The target is a bacterial WYL domain-containing protein.

Target sequence: MDTQITDHFADLIALAQTTFEQVDYVTDITPKRAILRFNAKYGSCRVFVTELFSDGLRKYRYYVLRGDWVEAGFDNSPDARAIRLKSGKIGKEHAGEQIPHLHQEDKSKLSLTEEMSFAAFVDWVTANIQPMTH

Starting minibinder sequence: SREEAKREVVEELRGYIEGNLRFAETPFDILEGLLDVVENVHYFLADPDTKEFMRENGISREEALRELRRLIRERLPNFTDWDRLKIDQ

Computed backbone of the complex, before any changes:
Amino acid sequence: MDTQITDHFADLIALAQTTFEQVDYVTDITPKRAILRFNAKYGSCRVFVTELFSDGLRKYRYYVLRGDWVEAGFDNSPDARAIRLKSGKIGKEHAGEQIPHLHQEDKSKLSLTEEMSFAAFVDWVTANIQPMTH
Amino acid sequence: SREEAKREVVEELRGYIEGNLRFAETPFDILEGLLDVVENVHYFLADPDTKEFMRENGISREEALRELRRLIRERLPNFTDWDRLKIDQ
């Protein structure tokens, strides 16, 4: 068991519990990979988080939804639009590459980002997302 | 050059499969990865530059989807046998 990842997940959960409500999480740590998944409420929004480590790679998905509408999704999973935007061409050299990006406006808008930490995501959400709407 | 262009499309599809299934250990992981593959391939094939490249080289959307199906079957264990897809771990 990697104590550093266990401590990281604990810190992540603690921050989520101070920021959001009804945090419901699951961890699964094996010699091959470690994954934290949770969902929570942020006013009328729901927050969905995945934090995954495997083979020296990190995968994250930090999403805020209002109903079925994606208000924001910070993601580094392979995304053809992000790859196209960064590399400018079709090519096997970039296919399936992890590229940090942000989805907005129900995934109709995509922009490139720096790699996101959960703390940075929390800062962004509290600064940019109204928890309650009229 | 059609064959070269087709190899480029096939290798891009393979990249989405490998990239999204890299972390998969369980049947649920594989299912999640495949959903991401489908999303990636949807946007890849819908991209205007991809459409133009394929059109210029005589590669149809249906042909690309047949290659995708073949690549997925090659990548996955033999769980296309539904008797092997048991949920409980």

Every structure here is computed rather than measured, and each change in binding reflects how a prediction model rates that variant's interface.

## Round 1: Position 49

We begin with D49G, and computed binding stays about level. In the binder's third helix, Asp49 rests against the target's Arg84 and forms a salt bridge with it, whereas glycine makes no lasting contact. That bridge seems dispensable, perhaps because binder Asp47 also pairs with Arg84. The starting sequence remains our working design.

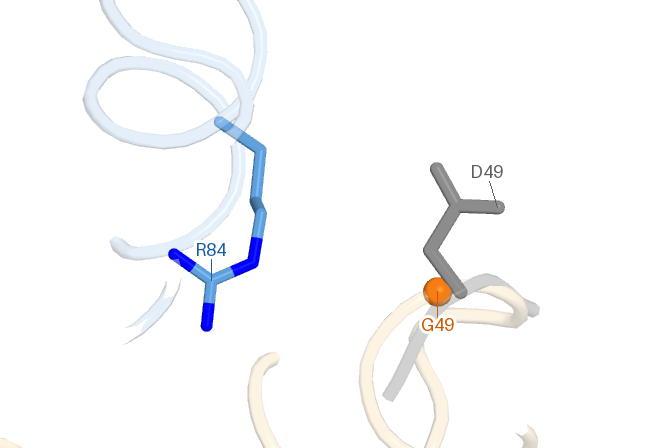
D49G beside target Arg84, with the old side chain in gray, the new in orange and target residues in blue. Only one of the repeated predictions is pictured each time, with dashes for its possible hydrogen bonds; the text counts only contacts that most of the models share.

## Round 2: Positions 11 and 12

With E11D and E12K together, predicted affinity falls. In the binder's first helix, Glu11 lies against target Lys92, and Glu12 against target Ile90, Gly91 and Ala95. The variant cannot be placed reliably on the target, so we have no new contacts to explain the result. Neither replacement is kept.

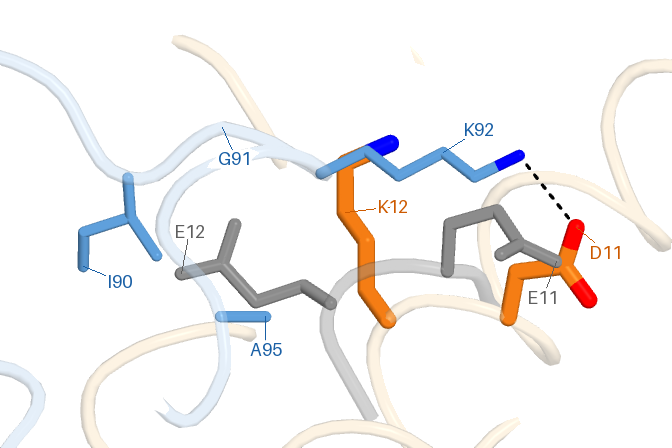
E12K and E11D with target Ile90, Gly91, Lys92 and Ala95.

## Round 3: Position 12

Next comes E12V alone, and computed binding goes up sharply. The binder gives up a hydrogen bond to the backbone of target Gly91 and a contact with Ile90, while the valine settles against Gly91, Lys92 and Ala95. A compact nonpolar side chain probably suits this loop better than a carboxylate, which is costly to shield from water. E12V enters the working design.

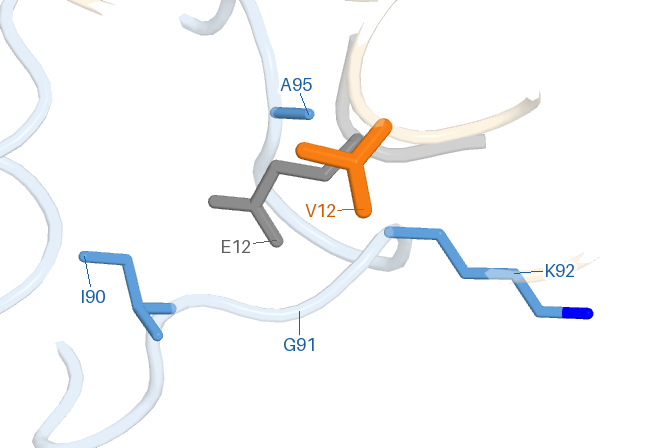
E12V with target Ile90, Gly91, Lys92 and Ala95.

## Round 4: Positions 43 and 49

The pair Y43H and D49K underperforms in silico. Histidine, in the binder's second helix, touches target Arg81 as tyrosine did. Lysine, however, puts a positive charge beside target Arg84, where there was a salt bridge. Repulsion is a plausible cause, though we cannot separate the two replacements, and both are dropped.

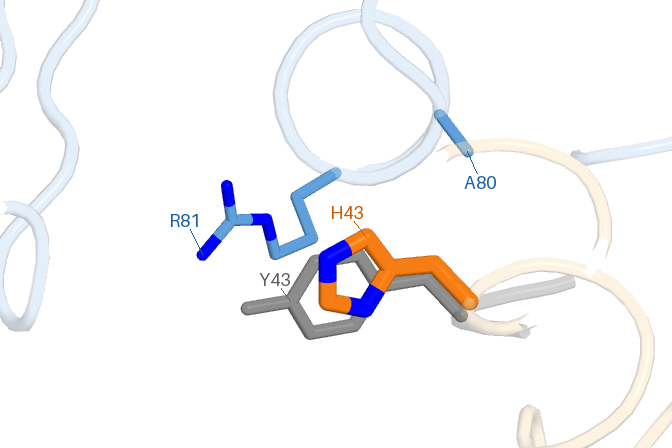
Y43H near target Ala80 and Arg81.

## Round 5: Position 16

Y16V is expected to reduce affinity greatly. From the binder's first helix, Tyr16 spreads across target Ala80, Ile83, Ala95 and Gly96. Valine only grazes Ala80 and Gly96, and binder Val12 also loses touch with target Ala95. This patch apparently needs the reach of a large side chain, so tyrosine stays.

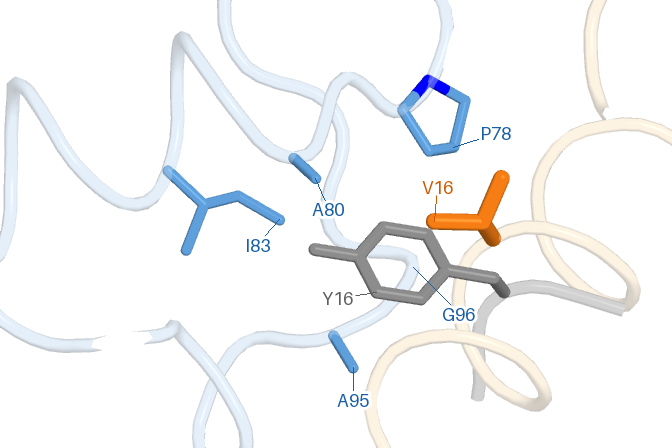
Y16V among target Pro78, Ala80, Ile83, Ala95 and Gly96.

## Round 6: Position 20

One helical turn along, N20Y leaves predicted affinity essentially unchanged. Binder Asn20 sits against target Pro78. Tyrosine keeps that contact, hydrogen-bonds to the proline's backbone and reaches Ser77. Losses elsewhere, including the salt bridge from binder Asp36 to target Arg61, may cancel those gains. We keep asparagine.

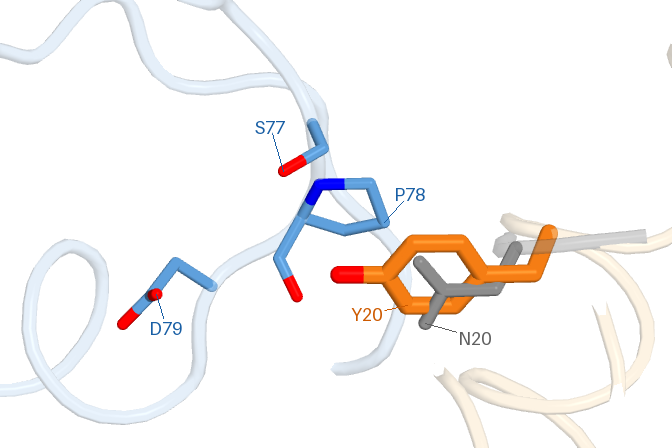
N20Y alongside target Ser77, Pro78 and Asp79.

## Round 7: Positions 19 and 36

Combine G19Y with D36Q, and the modelled interface deteriorates severely. Where glycine hardly met the target, tyrosine touches Lys59, Ser77, Pro78, Gly96 and Gln98. Yet binder residues 11, 12 and 16 each lose a contact, as if the added bulk shifts the first helix. Meanwhile, glutamine gives up the salt bridge to target Arg61. Either replacement could be responsible, and neither goes forward.

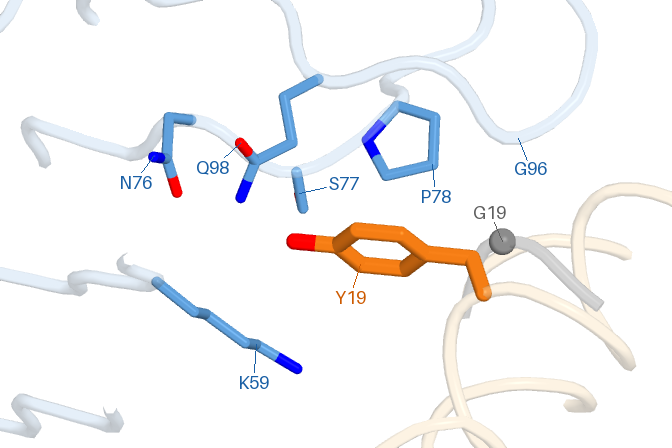
G19Y with target Lys59, Ser77, Pro78, Gly96 and Gln98.

## Round 8: Position 20 again

Computed binding goes down with N20A. Alanine loses asparagine's contact with target Pro78, and the backbone hydrogen bond from binder Phe23 to target Arg33 disappears too. Since tyrosine is tolerated here, what seems to matter is a side chain that can rest on the proline. Asn20 remains in the working design.

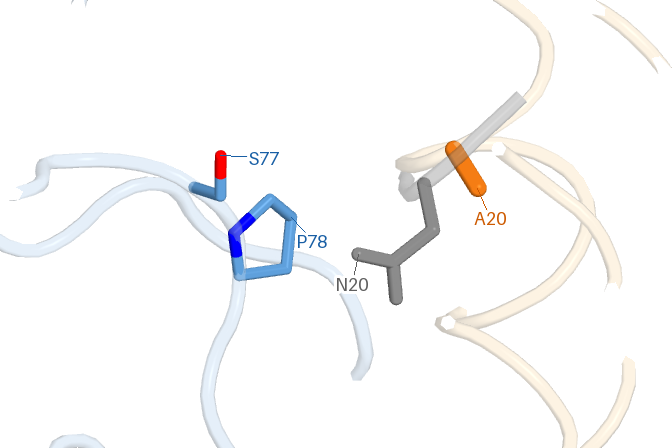
N20A near target Ser77 and Pro78.

## Round 9: Positions 23 and 32

Now take F23L with E32D: predicted affinity falls. Phe23, in the loop after the binder's first helix, covers Leu52, Ser54, Leu57 and Lys59 on the target's strands. Leucine holds only the first two, and the backbone hydrogen bond to target Arg33 is lost. Shortening binder Glu32 also breaks salt bridges to target Arg37 and Arg61. Both losses may contribute, and we set the pair aside.

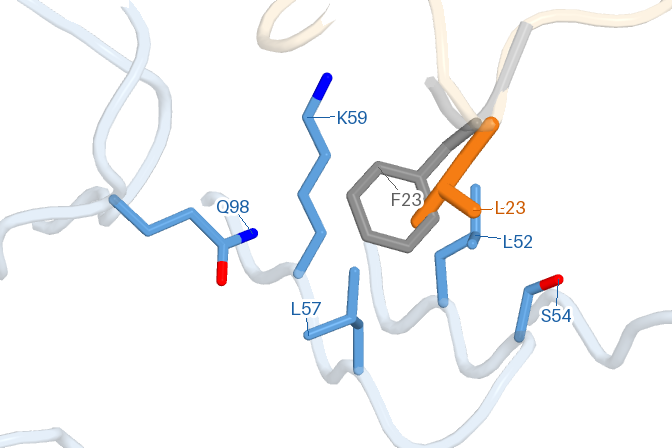
F23L with target Leu52, Ser54, Leu57 and Lys59.

## Round 10: Position 32

On its own, E32N underperforms in silico. The short, neutral asparagine finds no stable partner where glutamate bridged to target Arg37 and Arg61, and binder Asp29 loses its bridge to target Arg33. Since aspartate also lost contact here, this second-helix position appears to need both charge and length. Glutamate stays.

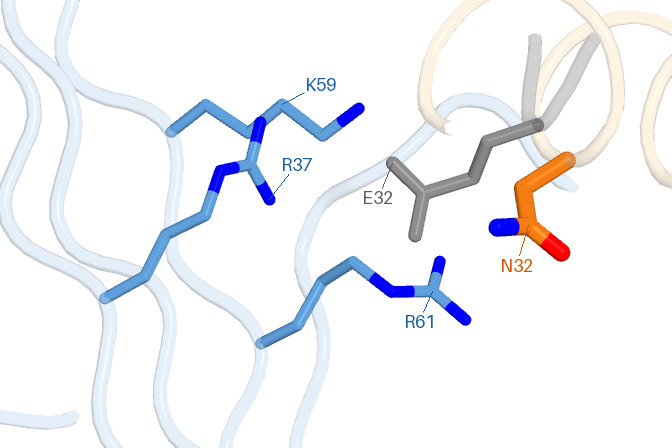
E32N near target Arg37, Lys59 and Arg61.

## Round 11: Positions 29 and 43

With D29E and Y43N, the modelled interface improves greatly. Binder Asp29 paired with target Arg33 and Arg37, while glutamate pairs only with Arg33. At the far end of the same helix, asparagine touches target Arg81 as tyrosine did. Binder Asn20 gains a hydrogen bond to the backbone of target Pro78, but binder Glu39 now lies near the like charge of target Asp79. These contacts do not readily explain so large a gain, and neither replacement can claim it alone. Both join the working design.

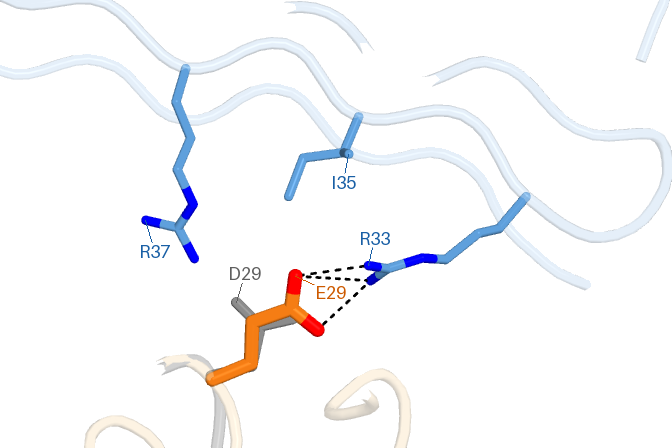
D29E beside target Arg33, Ile35 and Arg37.

## Round 12: Positions 13 and 16

L13I and Y16F together are expected to enhance affinity. Binder residue 13 has no persistent target contact in either form. Phenylalanine keeps tyrosine's contacts with target Ala80, Ile83 and Ala95, and trades Gly96 for Ile90. A ring without the hydroxyl may better match this nonpolar patch, although isoleucine could be helping indirectly. We carry both forward.

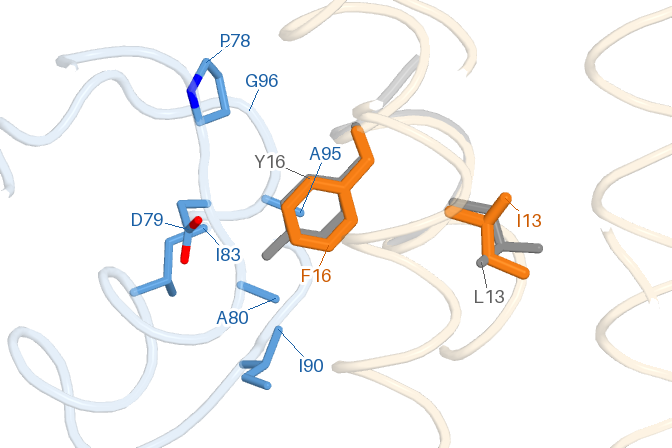
Y16F and L13I with target Ala80, Ile83, Ile90, Ala95 and Gly96.

## Round 13: Position 40

N40V sends computed binding down. From the binder's second helix, Asn40 hydrogen-bonds to the backbone of target Pro78 and Ala80. Valine still lies against Asp79 and Ala80, but its side chain cannot make those bonds, and binder Asn20 loses its own bond to Pro78. The amide's polar contacts seem to matter, so we retain it.

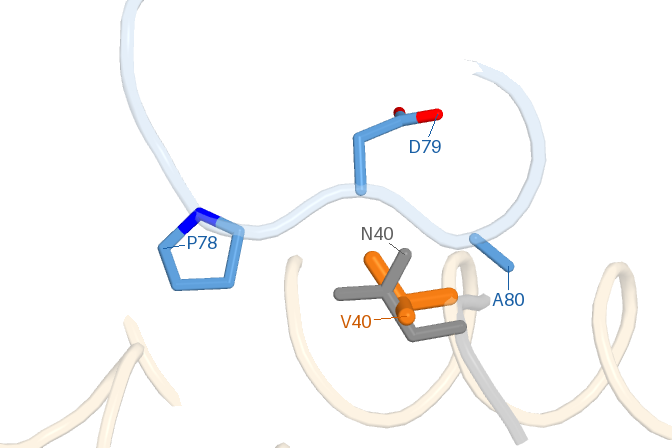
N40V alongside target Pro78, Asp79 and Ala80.

## Round 14: Positions 23 and 29

When F23L is paired with E29K, predicted affinity falls. Leucine touches target Leu52, Lys59 and Gln98, but lets go of Ser54, Leu57 and the hydrogen bond to Arg33. Lysine forfeits the salt bridge to Arg33 and brings positive charge near target Arg37. Binder Glu25 also parts from Arg33, so losing hold of that arginine may be part of the cost. The working design is unchanged.

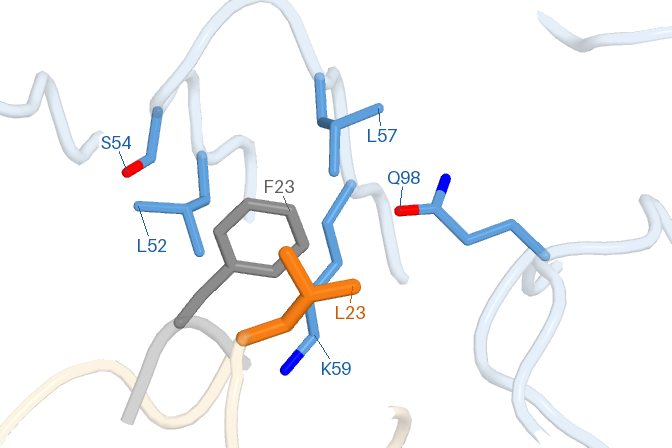
F23L with target Leu52, Ser54, Leu57, Lys59 and Gln98.

## Round 15: Positions 28 and 40

The variant carrying F28E and N40Y underperforms in silico. Binder Phe28 leans on target Arg37, and glutamate, despite its complementary charge, makes no lasting contact. Tyrosine hydrogen-bonds to target Ser77 but sacrifices asparagine's bonds to the backbone of Pro78 and Ala80. The new bond apparently cannot offset the combined losses, and we keep neither replacement.

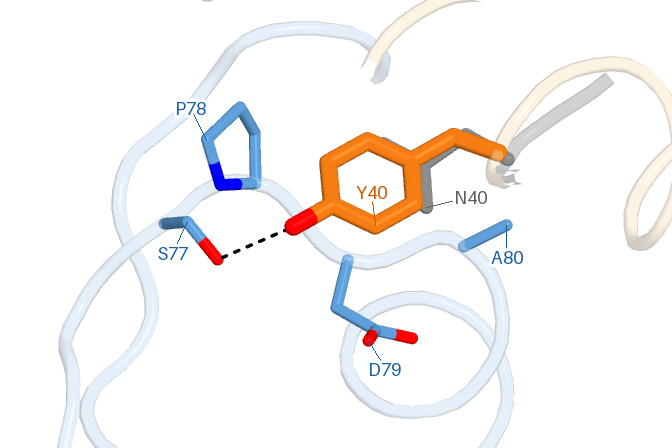
N40Y with target Ser77, Pro78, Asp79 and Ala80.

## Round 16: Positions 20 and 29

With N20Q and E29R, computed binding goes down steeply. Glutamine merely brushes target Pro78, losing asparagine's hydrogen bond. Arginine exchanges the salt bridge to target Arg33 for a position near the positive Arg37 and Lys59. Repulsion would fit the lysine variant as well, though neither is tested alone. Both replacements are left behind.

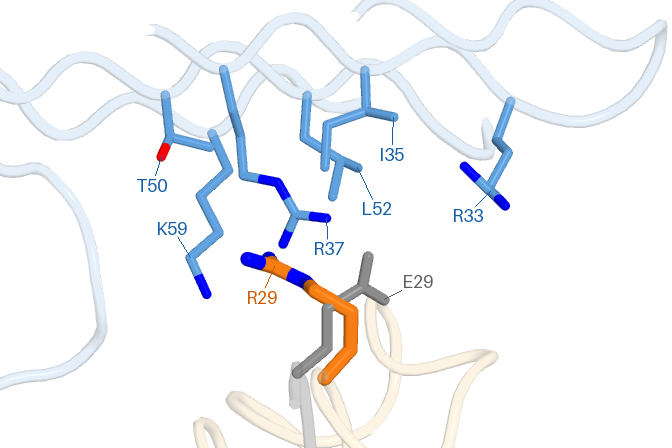
E29R among target Arg33, Ile35, Arg37 and Lys59.

## What this target wants

The best design overall is the working design from round 12. It carries E12V, L13I, Y16F, D29E and Y43N, far outperforms the start in silico, and has a confidently predicted interface.

Final sequence: SREEAKREVVEVIRGFIEGNLRFAETPFEILEGLLDVVENVHNFLADPDTKEFMRENGISREEALRELRRLIRERLPNFTDWDRLKIDQ

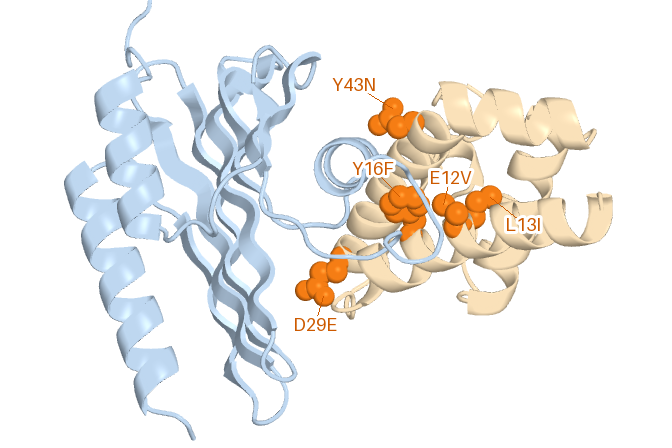
The whole final complex, with the target pale blue, the binder pale orange and side chains that differ from the start as orange spheres.

Along the binder's first helix, the predictions favor a compact nonpolar valine at 12, against target Gly91 and Lys92, and an aromatic ring at 16, over target Ala80, Ile83, Ile90 and Ala95. They favor asparagines at binder positions 20 and 40 to hydrogen-bond with the target backbone around Pro78, although tyrosine is tolerated at 20 in an earlier design.

Facing the target's strands, the preferred binder has phenylalanines at 23 and 28, plus Glu29, Glu32 and Asp36 to pair with target Arg33, Arg37 and Arg61, respectively. Binder position 43 needs no ring, and the salt bridge from 49 appears optional.

The predictions argue against shrinking residues 16, 20 or 32 and against removing the amide at 40. More tentatively, because the evidence comes from paired replacements, they disfavor bulk at 19, leucine at 23, and positive charge at 29 or 49, next to the target's arginines.